User: What is the target?

Reply: It is a bacterial PIN-like protein of the DUF5615 family, possibly just one domain of it.

User: The binder is a 125-residue nanobody. Where does it sit?

Target sequence: MKLVVDESVDAGIVRALRLEGHEVLFVDEIAPGSPDVRVLAMAADHAAPLVTADKDFGELVFRQGKAHFGVLLLRLYGLREAEKAELVVSAMRSHGAEFPGAFSVLTPETLRIRPITTA

Starting nanobody: QVQLQESGGGLVQAGGSLRLSCAASGGTSNIRIMGWFRQAPGKEREFVAASNLRSGSTYYADSVRGRFTISRDNAKNTVYLEMNSLKPEDTAVYYCAAFVRDSGGDEGDTGYFFWGQGTQVTVSS

Computed backbone of the complex, before any changes:
């Protein structure tokens, strides 16, 4: 599926997602240094969830109400890159179609998916 | 306020076809994306298909690619979902969704999802 991945995500995760056949727009490759609000808008314009490790996207979405087509927030601090990649690939296999239109948080122990409600 | 009206749901046998429609009204000039989500009983809502109304680009969930086709009629502010080769696992309530940018897309300060009330699709084996 199509994903936008911001600069906070390890390159090894991007490679693993591409090996799974996902179309990854990696911000570091196409628009380095873009402000977070523009990254979120870019993902929305592609009807793609944003994959990020930057918790500040939660503030953009929930406090500031910025438009998004889905966010997958990775909270995988302390894991090796290969372990992070395995968890993200597994989440995409099991729940990938649930990430558009939802704000989701992936930890080593849990995946929480919160669908966007009507305004 | 954008309002979405779905139609075209119903009961169909496996291998059959249906066409869903979603007409948007009110404030429609700021709609960037229209699309379809579905929710089966006991499951989370999942993405099905979307069209970017400015670029014409289309996007599909992997489970429906090659079987479903999204199309649009911009003059009517309407999107269609043509569903072919239907399977029992396609049984769900199908929701139309519209993604709207507030200030015409500049800086992208705010935006909203609008959801239709849903139309039932039931695929019998």
């Amino acid at each position: 599926m199509k994903l936008v991945v911001d600069e906070s995500v390890d390159a090894g995760i991007v490679r693993a997602l591409r090996l799974e056949g996902h179309e990854v727009l990696f911000v570091d490759e196409i628009a380095p240094g873009s402000p977070d609000v523009r990254v979120l808008a870019m993902a929305a314009d592609h009807a793609a969830p944003l994959v990020t490790a930057d918790k500040d996207f939660g503030e953009l979405v929930f406090r500031q109400g910025k438009a998004h087509f889905g966010v997958l927030l990775l909270r995988l601090y302390g894991l090796r890159e290969a372990e992070k990649a395995e968890l993200v690939v597994s989440a995409m296999r099991s729940h990938g179609a649930e990430f558009p239109g939802a704000f989701s948080v992936l930890t080593p122990e849990t995946l929480r998916i919160r669908p966007i409600t009507t305004a | 306020q954008v309002q979405l009206q779905e139609s075209g749901g119903g009961l169909v046998q496996a291998g059959g076809s249906l066409r869903l429609s979603c007409a948007a009204s009110g404030g429609t000039s700021n709609i960037r994306i229209m699309g379809w989500f579905r929710q089966a009983p006991g499951k989370e809502r999942e993405f099905v298909a979307a069209s970017n109304l400015r670029s014409g680009s289309t996007y599909y969930a992997d489970s429906v690619r090659g079987r479903f086709t999204i199309s649009r009629d911009n003059a009517k502010n309407t999107v269609y979902l043509e569903m072919n080769s239907l399977k029992p696992e396609d049984t769900a309530v199908y929701y139309c969704a519209a993604f709207v940018r507030d200030s015409g897309g500049d800086e992208g300060d705010t935006g909203y999802f609008f959801w239709g009330q849903g139309t039932q699709v039931t695929v019998s084996s």

Reply: It covers a target helix end around D45, the loop holding F69, a patch around P100 and the C-terminal tail. Numbering runs sequentially along each chain, without an antibody scheme. All structures and binding outcomes here are computed predictions, not measurements. Each mutant is compared with the baseline, the best design so far.

User: Binder N52, in CDR2, hydrogen-bonds to the backbone of target D45. Does N52P leave binding better or worse?

Reply: Far worse, by prediction, with no reliable pose. Proline cannot donate that hydrogen bond and may also distort the loop.

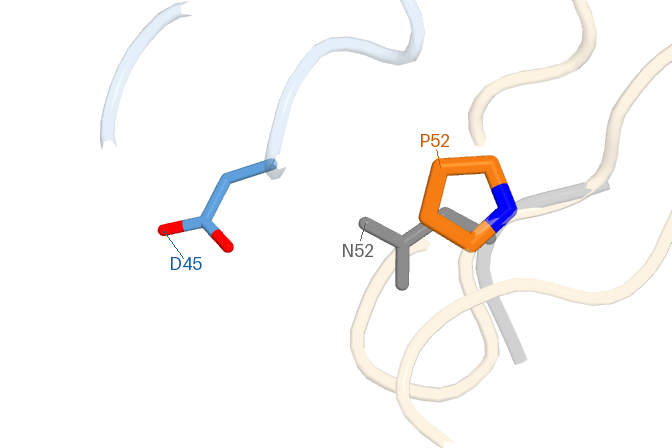
N52P beside target D45, with the old side chain gray, the new one orange and target residues blue. The close-ups each come from a single predicted structure, whose polar contacts are dashed; the text goes by what most predictions agree on, which may be fewer bonds.

User: Binder I33 in CDR1 rests on target D45 and A47. In CDR3, T110 grazes target G65 and A67, and F113 lies against target F69 and I116. What's the verdict on I33H, T110L and F113I together?

Reply: Unfavourable, with much weaker predicted binding and no convincing placement. Two hydrophobic contacts change at once, which may be costly, but no single edit can be blamed.

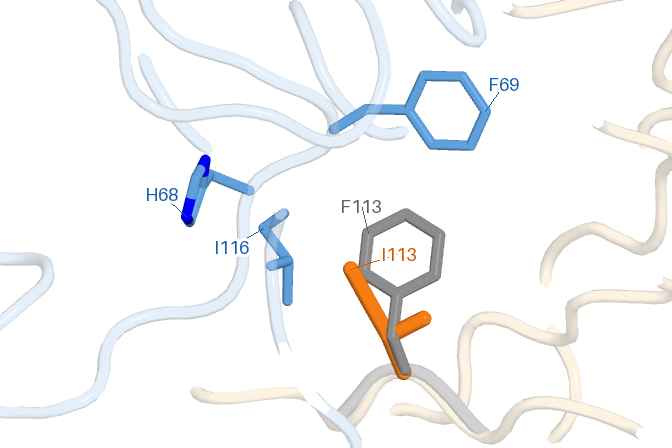
F113I overlaid on the earlier pose, near target H68, F69 and I116.

User: Does F113D alone, replacing that ring against target F69 and I116, make the binder stickier?

Reply: No, it is predicted to be far less sticky, and its position becomes uncertain. Aspartate probably strands a charge where a large nonpolar surface is needed.

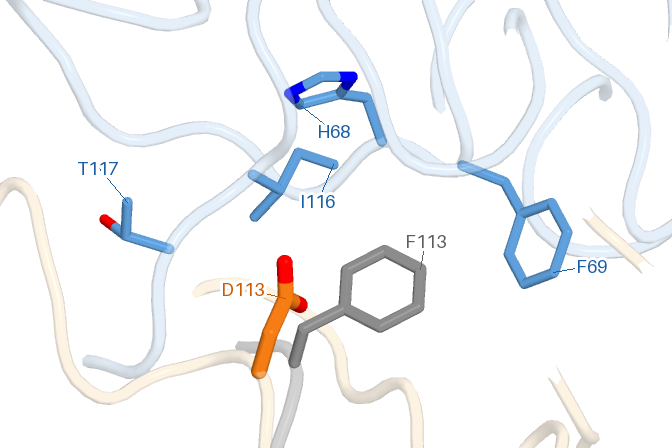
F113D overlaid on the earlier pose, near target H68, F69, I116 and T117.

User: Binder Y59, in CDR2, leans on target K2, H46 and A47. Could Y59D give a tighter hold?

Reply: No, the modelled hold is far looser, without a settled pose. Despite the nearby lysine, a carboxylate may be poorly tolerated against target A47 and its backbone carbonyl.

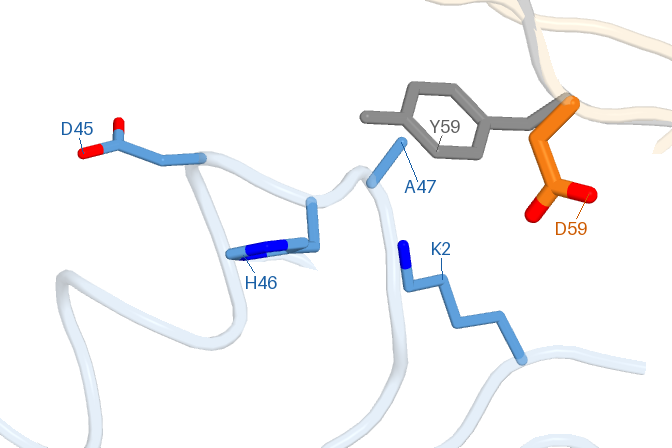
Y59D overlaid on the earlier pose, near target K2, D45, H46 and A47.

User: Binder T110 only brushes target G65 and A67. After T110M, how well does it bind?

Reply: Probably about as well as before, so the baseline stands. Methionine settles against target G65, and binder F99 picks up target F69. The flexible chain seems to fit without adding much.

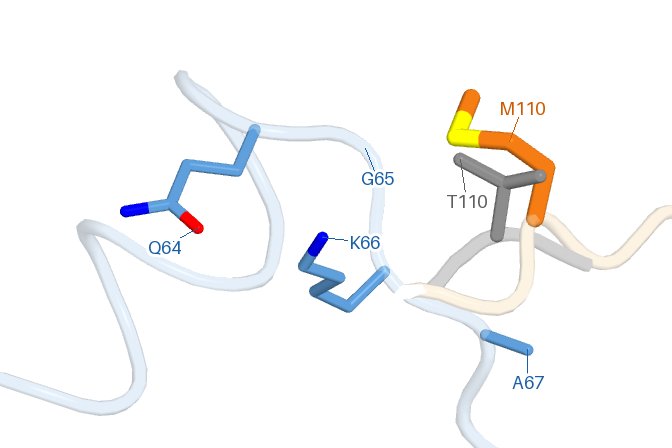
T110M beside target Q64, G65, K66 and A67.

User: Binder G111, next along CDR3, also skims target G65 and A67. Quick check on G111K: gain, loss or wash?

Reply: A large predicted loss, with no dependable pose. Lysine may crowd the target loop, or CDR3 may need glycine's backbone freedom.

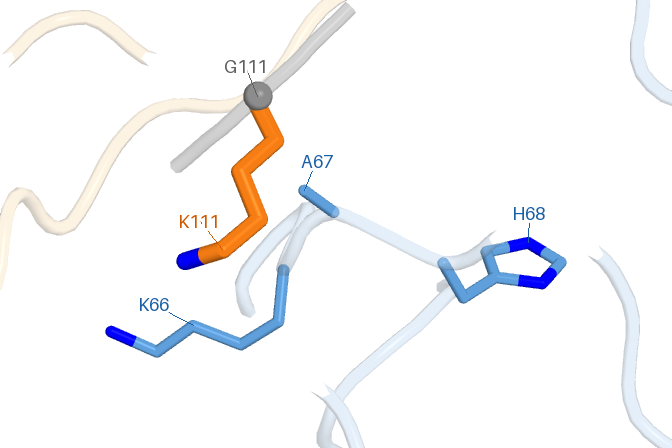
G111K overlaid on the earlier pose, near target K66, A67 and H68.

User: Binder S57, in CDR2, has no lasting contact with the target. Is binding better or worse with S57K?

Reply: Better, in the prediction, and S57K joins the baseline. The lysine makes no lasting contact either, so the contacts don't explain the gain.

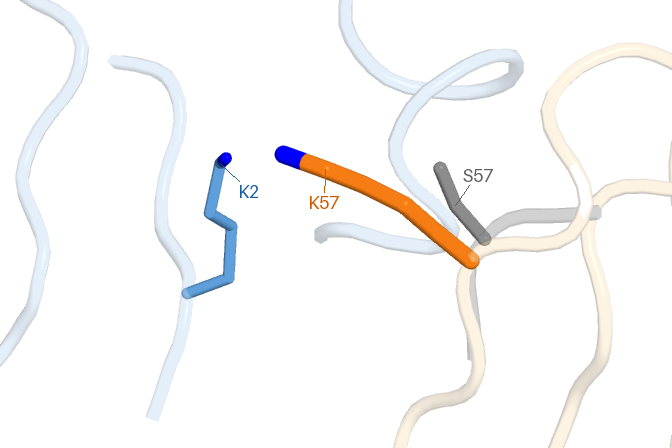
S57K with target K2.

User: Binder E107, in CDR3, starts out salt-bridged to target R38 but only grazes it in this baseline. What's the verdict on E107Q?

Reply: Unfavourable, with weaker computed binding. Glutamine still grazes R38. Binder Y112 gains target A119, while binder I33 loses target D45. The negative charge may help even without a close pairing.

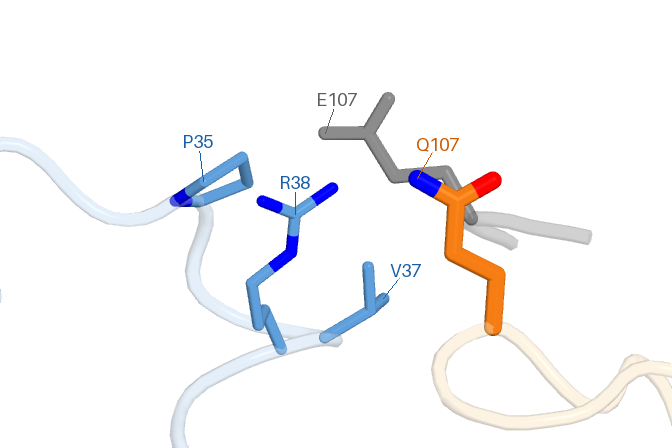
E107Q near target P35, V37 and R38.

User: Does E107M, at that same light contact with target R38, make the binder stickier?

Reply: No, less sticky, as modelled. Methionine finds no stable partner. Binder F47 gains target F69, and binder I33 again loses target D45. Both neutral replacements fall behind, which suggests the charge matters.

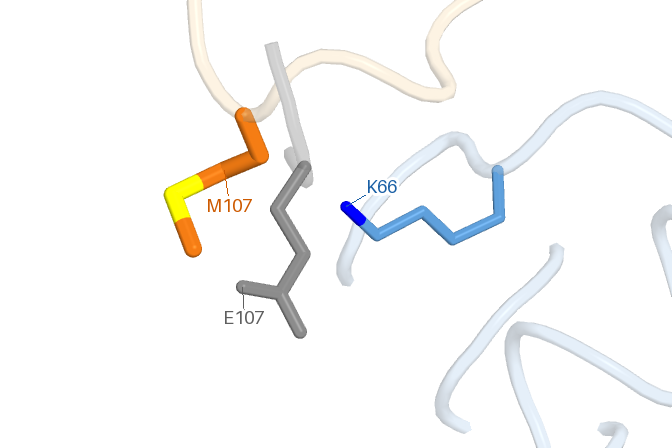
E107M near target K66, with the old binder overlaid on the new pose.

User: Binder R32, in CDR1, salt-bridges target D45. In CDR3, F99 nestles against target A44, A67, H68 and F69, while G105 has no steady partner. Could R32K, F99Y and G105E together tighten the hold?

Reply: No, a far looser hold is expected, and no clear pose emerges. A hydroxyl might fit badly in F99's snug surroundings, but the three effects can't be separated.

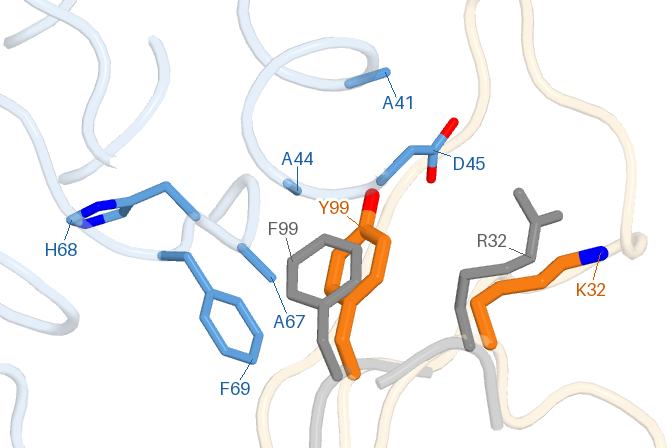
F99Y and R32K among target A41, A44, D45, A67, H68 and F69.

User: Binder T110 now rests against target K66. After T110W, how well does it bind?

Reply: Probably far less well, with no trustworthy placement. Since methionine is tolerated here, the rigid bulk of the indole is the likely problem.

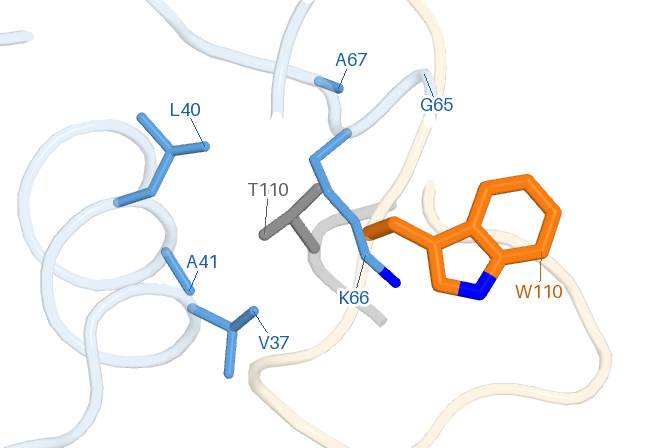
T110W near target V37, L40, A41, G65, K66 and A67.

User: Binder A50, in CDR2, just reaches target A47. Is A50I a gain, a loss or a wash?

Reply: A large computed loss, leaving the pose unresolved. A branched side chain may need more room than this spot offers.

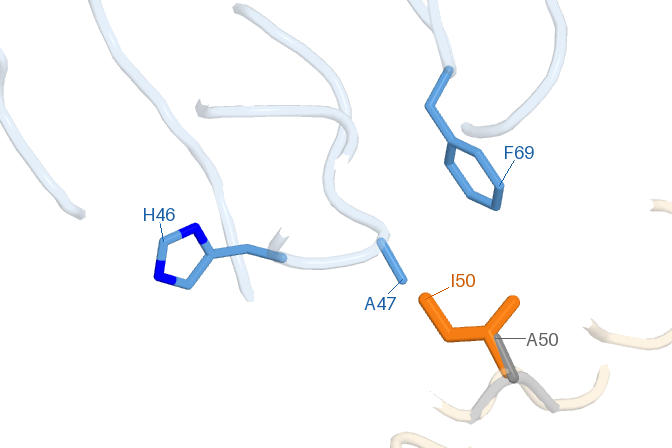
A50I overlaid on the earlier pose, near target H46, A47 and F69.

User: Binder N52 still hydrogen-bonds to the backbone of target D45. Tell me whether N52I leaves binding better or worse.

Reply: Far worse in the model, which cannot place the binder with confidence. Isoleucine, like proline, has no side-chain donor, so both results point to the amide's hydrogen bond.

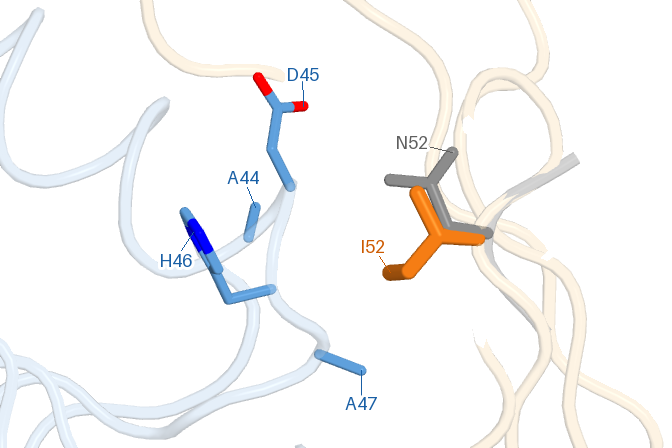
N52I overlaid on the earlier pose, near target A44, D45, H46 and A47.

User: Binder Y59 currently lies against target H46 and A47. What's the verdict on Y59S?

Reply: Favourable: predicted binding improves, and the baseline now carries S57K and Y59S. Serine touches target A47 and hydrogen-bonds to its backbone, and the pose shifts. Binder I33 moves from target D45 to A44, and binder F47 gains target F69 and A97. Binder R32 loses its salt bridge, and binder F37 leaves target F69. A small neutral donor plausibly lets CDR2 approach a backbone carbonyl that aspartate would repel.

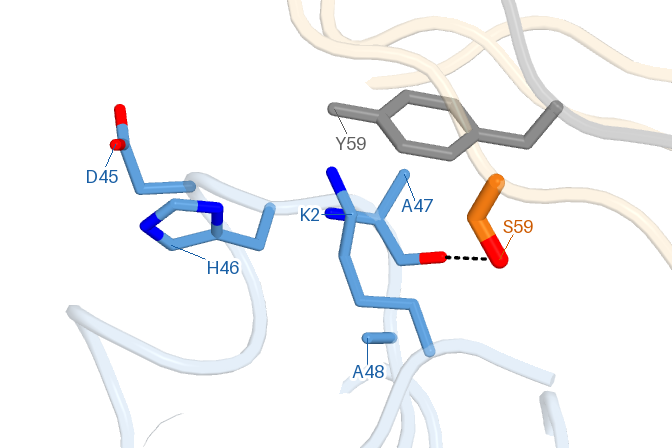
Y59S beside target K2, D45, H46, A47 and A48.

User: In CDR3, binder G108 brushes target K66 and A67, T110 rests on target G65, and G111 grazes target A67. Do G108Y, T110I and G111D together make it stickier?

Reply: No, far less sticky by prediction, with no credible pose. Replacing two glycines may crowd or reshape the loop. That echoes G111K, though no edit is isolated here.

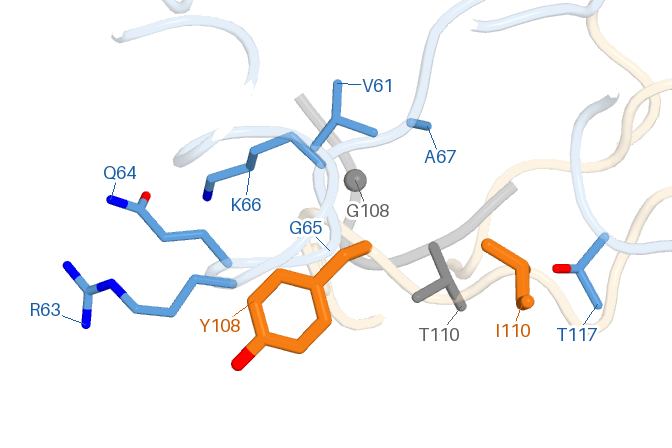
T110I and G108Y overlaid on the earlier pose, near target V61, the R63 to A67 stretch and T117.

User: Binder A50 now sits against target F69. Could A50V give a tighter hold?

Reply: No, the predicted hold is far looser. Valine keeps the F69 contact, and binder R32 regains its salt bridge to target D45. However, binder F47 loses target F69, and binder N52 loses both its hydrogen bond to the target A44 backbone and its contact with D45. As with isoleucine, extra bulk seems to wedge the surfaces apart.

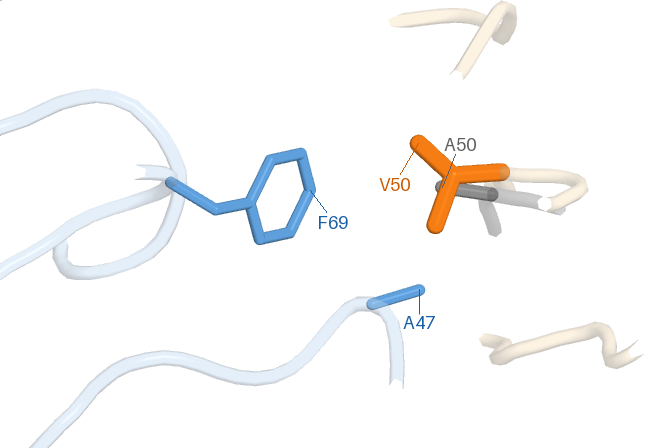
A50V beside target A47 and F69.

User: In this baseline, binder K57 salt-bridges target D45, and both touches and hydrogen-bonds to target H46. After K57D, how well does it bind?

Reply: Probably about as well as before, so K57 stays. Aspartate only skims target K2 and H46. Binder F37 and W115 gain target I116, and binder F99 gains target A44. Meanwhile, binder I33 and N52 lose their links to target A44, and binder A50 leaves target F69. These changes may cancel, and the salt bridge looks dispensable.

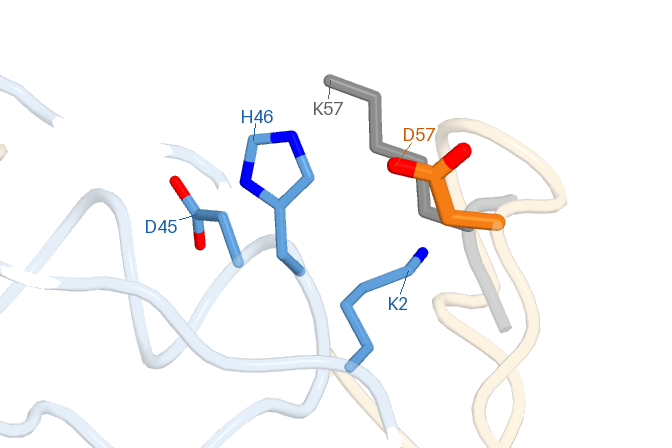
K57D near target K2, D45 and H46.

User: Binder R32 now has no steady partner, S59 touches target A47 and bonds to its backbone, and Y112 in CDR3 grazes target T118. Are R32N, S59N and Y112F together a gain, a loss or a wash?

Reply: A predicted gain, and all three enter the baseline. Binder N32 brushes target A44, and binder F112 rests on target A119. Binder N59 touches target K2 and A47 and hydrogen-bonds to both backbones. That bridging amide is a plausible contributor, but the credit can't be divided.

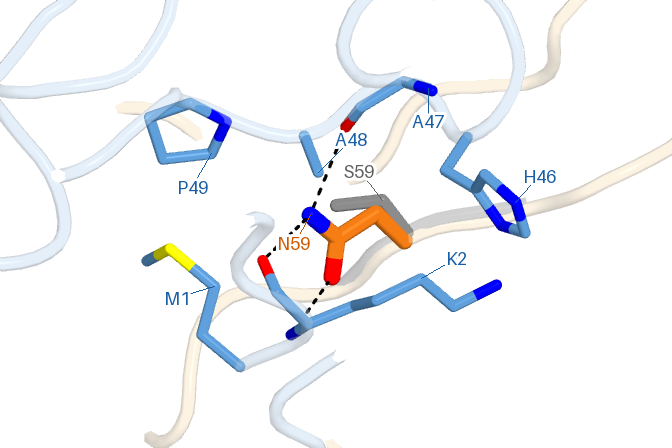
S59N among target M1, K2, H46, A47, A48 and P49.

User: Which design is best overall?

Reply: That one, carrying R32N, S57K, Y59N and Y112F relative to the start. It is predicted to bind far better than the starting nanobody, with a confidently modelled interface.

Final nanobody: QVQLQESGGGLVQAGGSLRLSCAASGGTSNINIMGWFRQAPGKEREFVAASNLRSGKTNYADSVRGRFTISRDNAKNTVYLEMNSLKPEDTAVYYCAAFVRDSGGDEGDTGFFFWGQGTQVTVSS

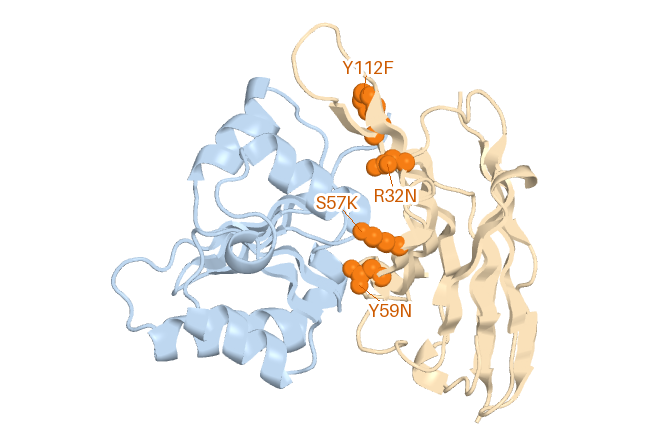
The whole final complex, with the target pale blue, the binder pale orange and side chains that differ from the start as orange spheres.

User: What does this target want from a binder?

Reply: The predictions favor a hydrophobic cluster around target F69, supplied by binder I33, F47, A50, F99 and F113. Within it, the edits support a small residue at 50 and a large nonpolar one at 113. Binder F47 also reaches target A97 and P100, while binder F112, F114 and W115 cover the target's tail.

Beside that cluster, they favor neutral hydrogen bonders facing the target backbone: asparagine at binder 52 for target A44, and serine or asparagine at binder 59 for target A47. Glutamate is preferred at binder 107. Lysine outperforms serine at binder 57, though aspartate matches lysine in the later pose.

They disfavor aspartate at binder 59 or 113, proline or isoleucine at 52, branched bulk at 50, tryptophan at 110 and lysine in place of G111. Close fit and backbone hydrogen bonds appear to count for more than salt bridges to target D45.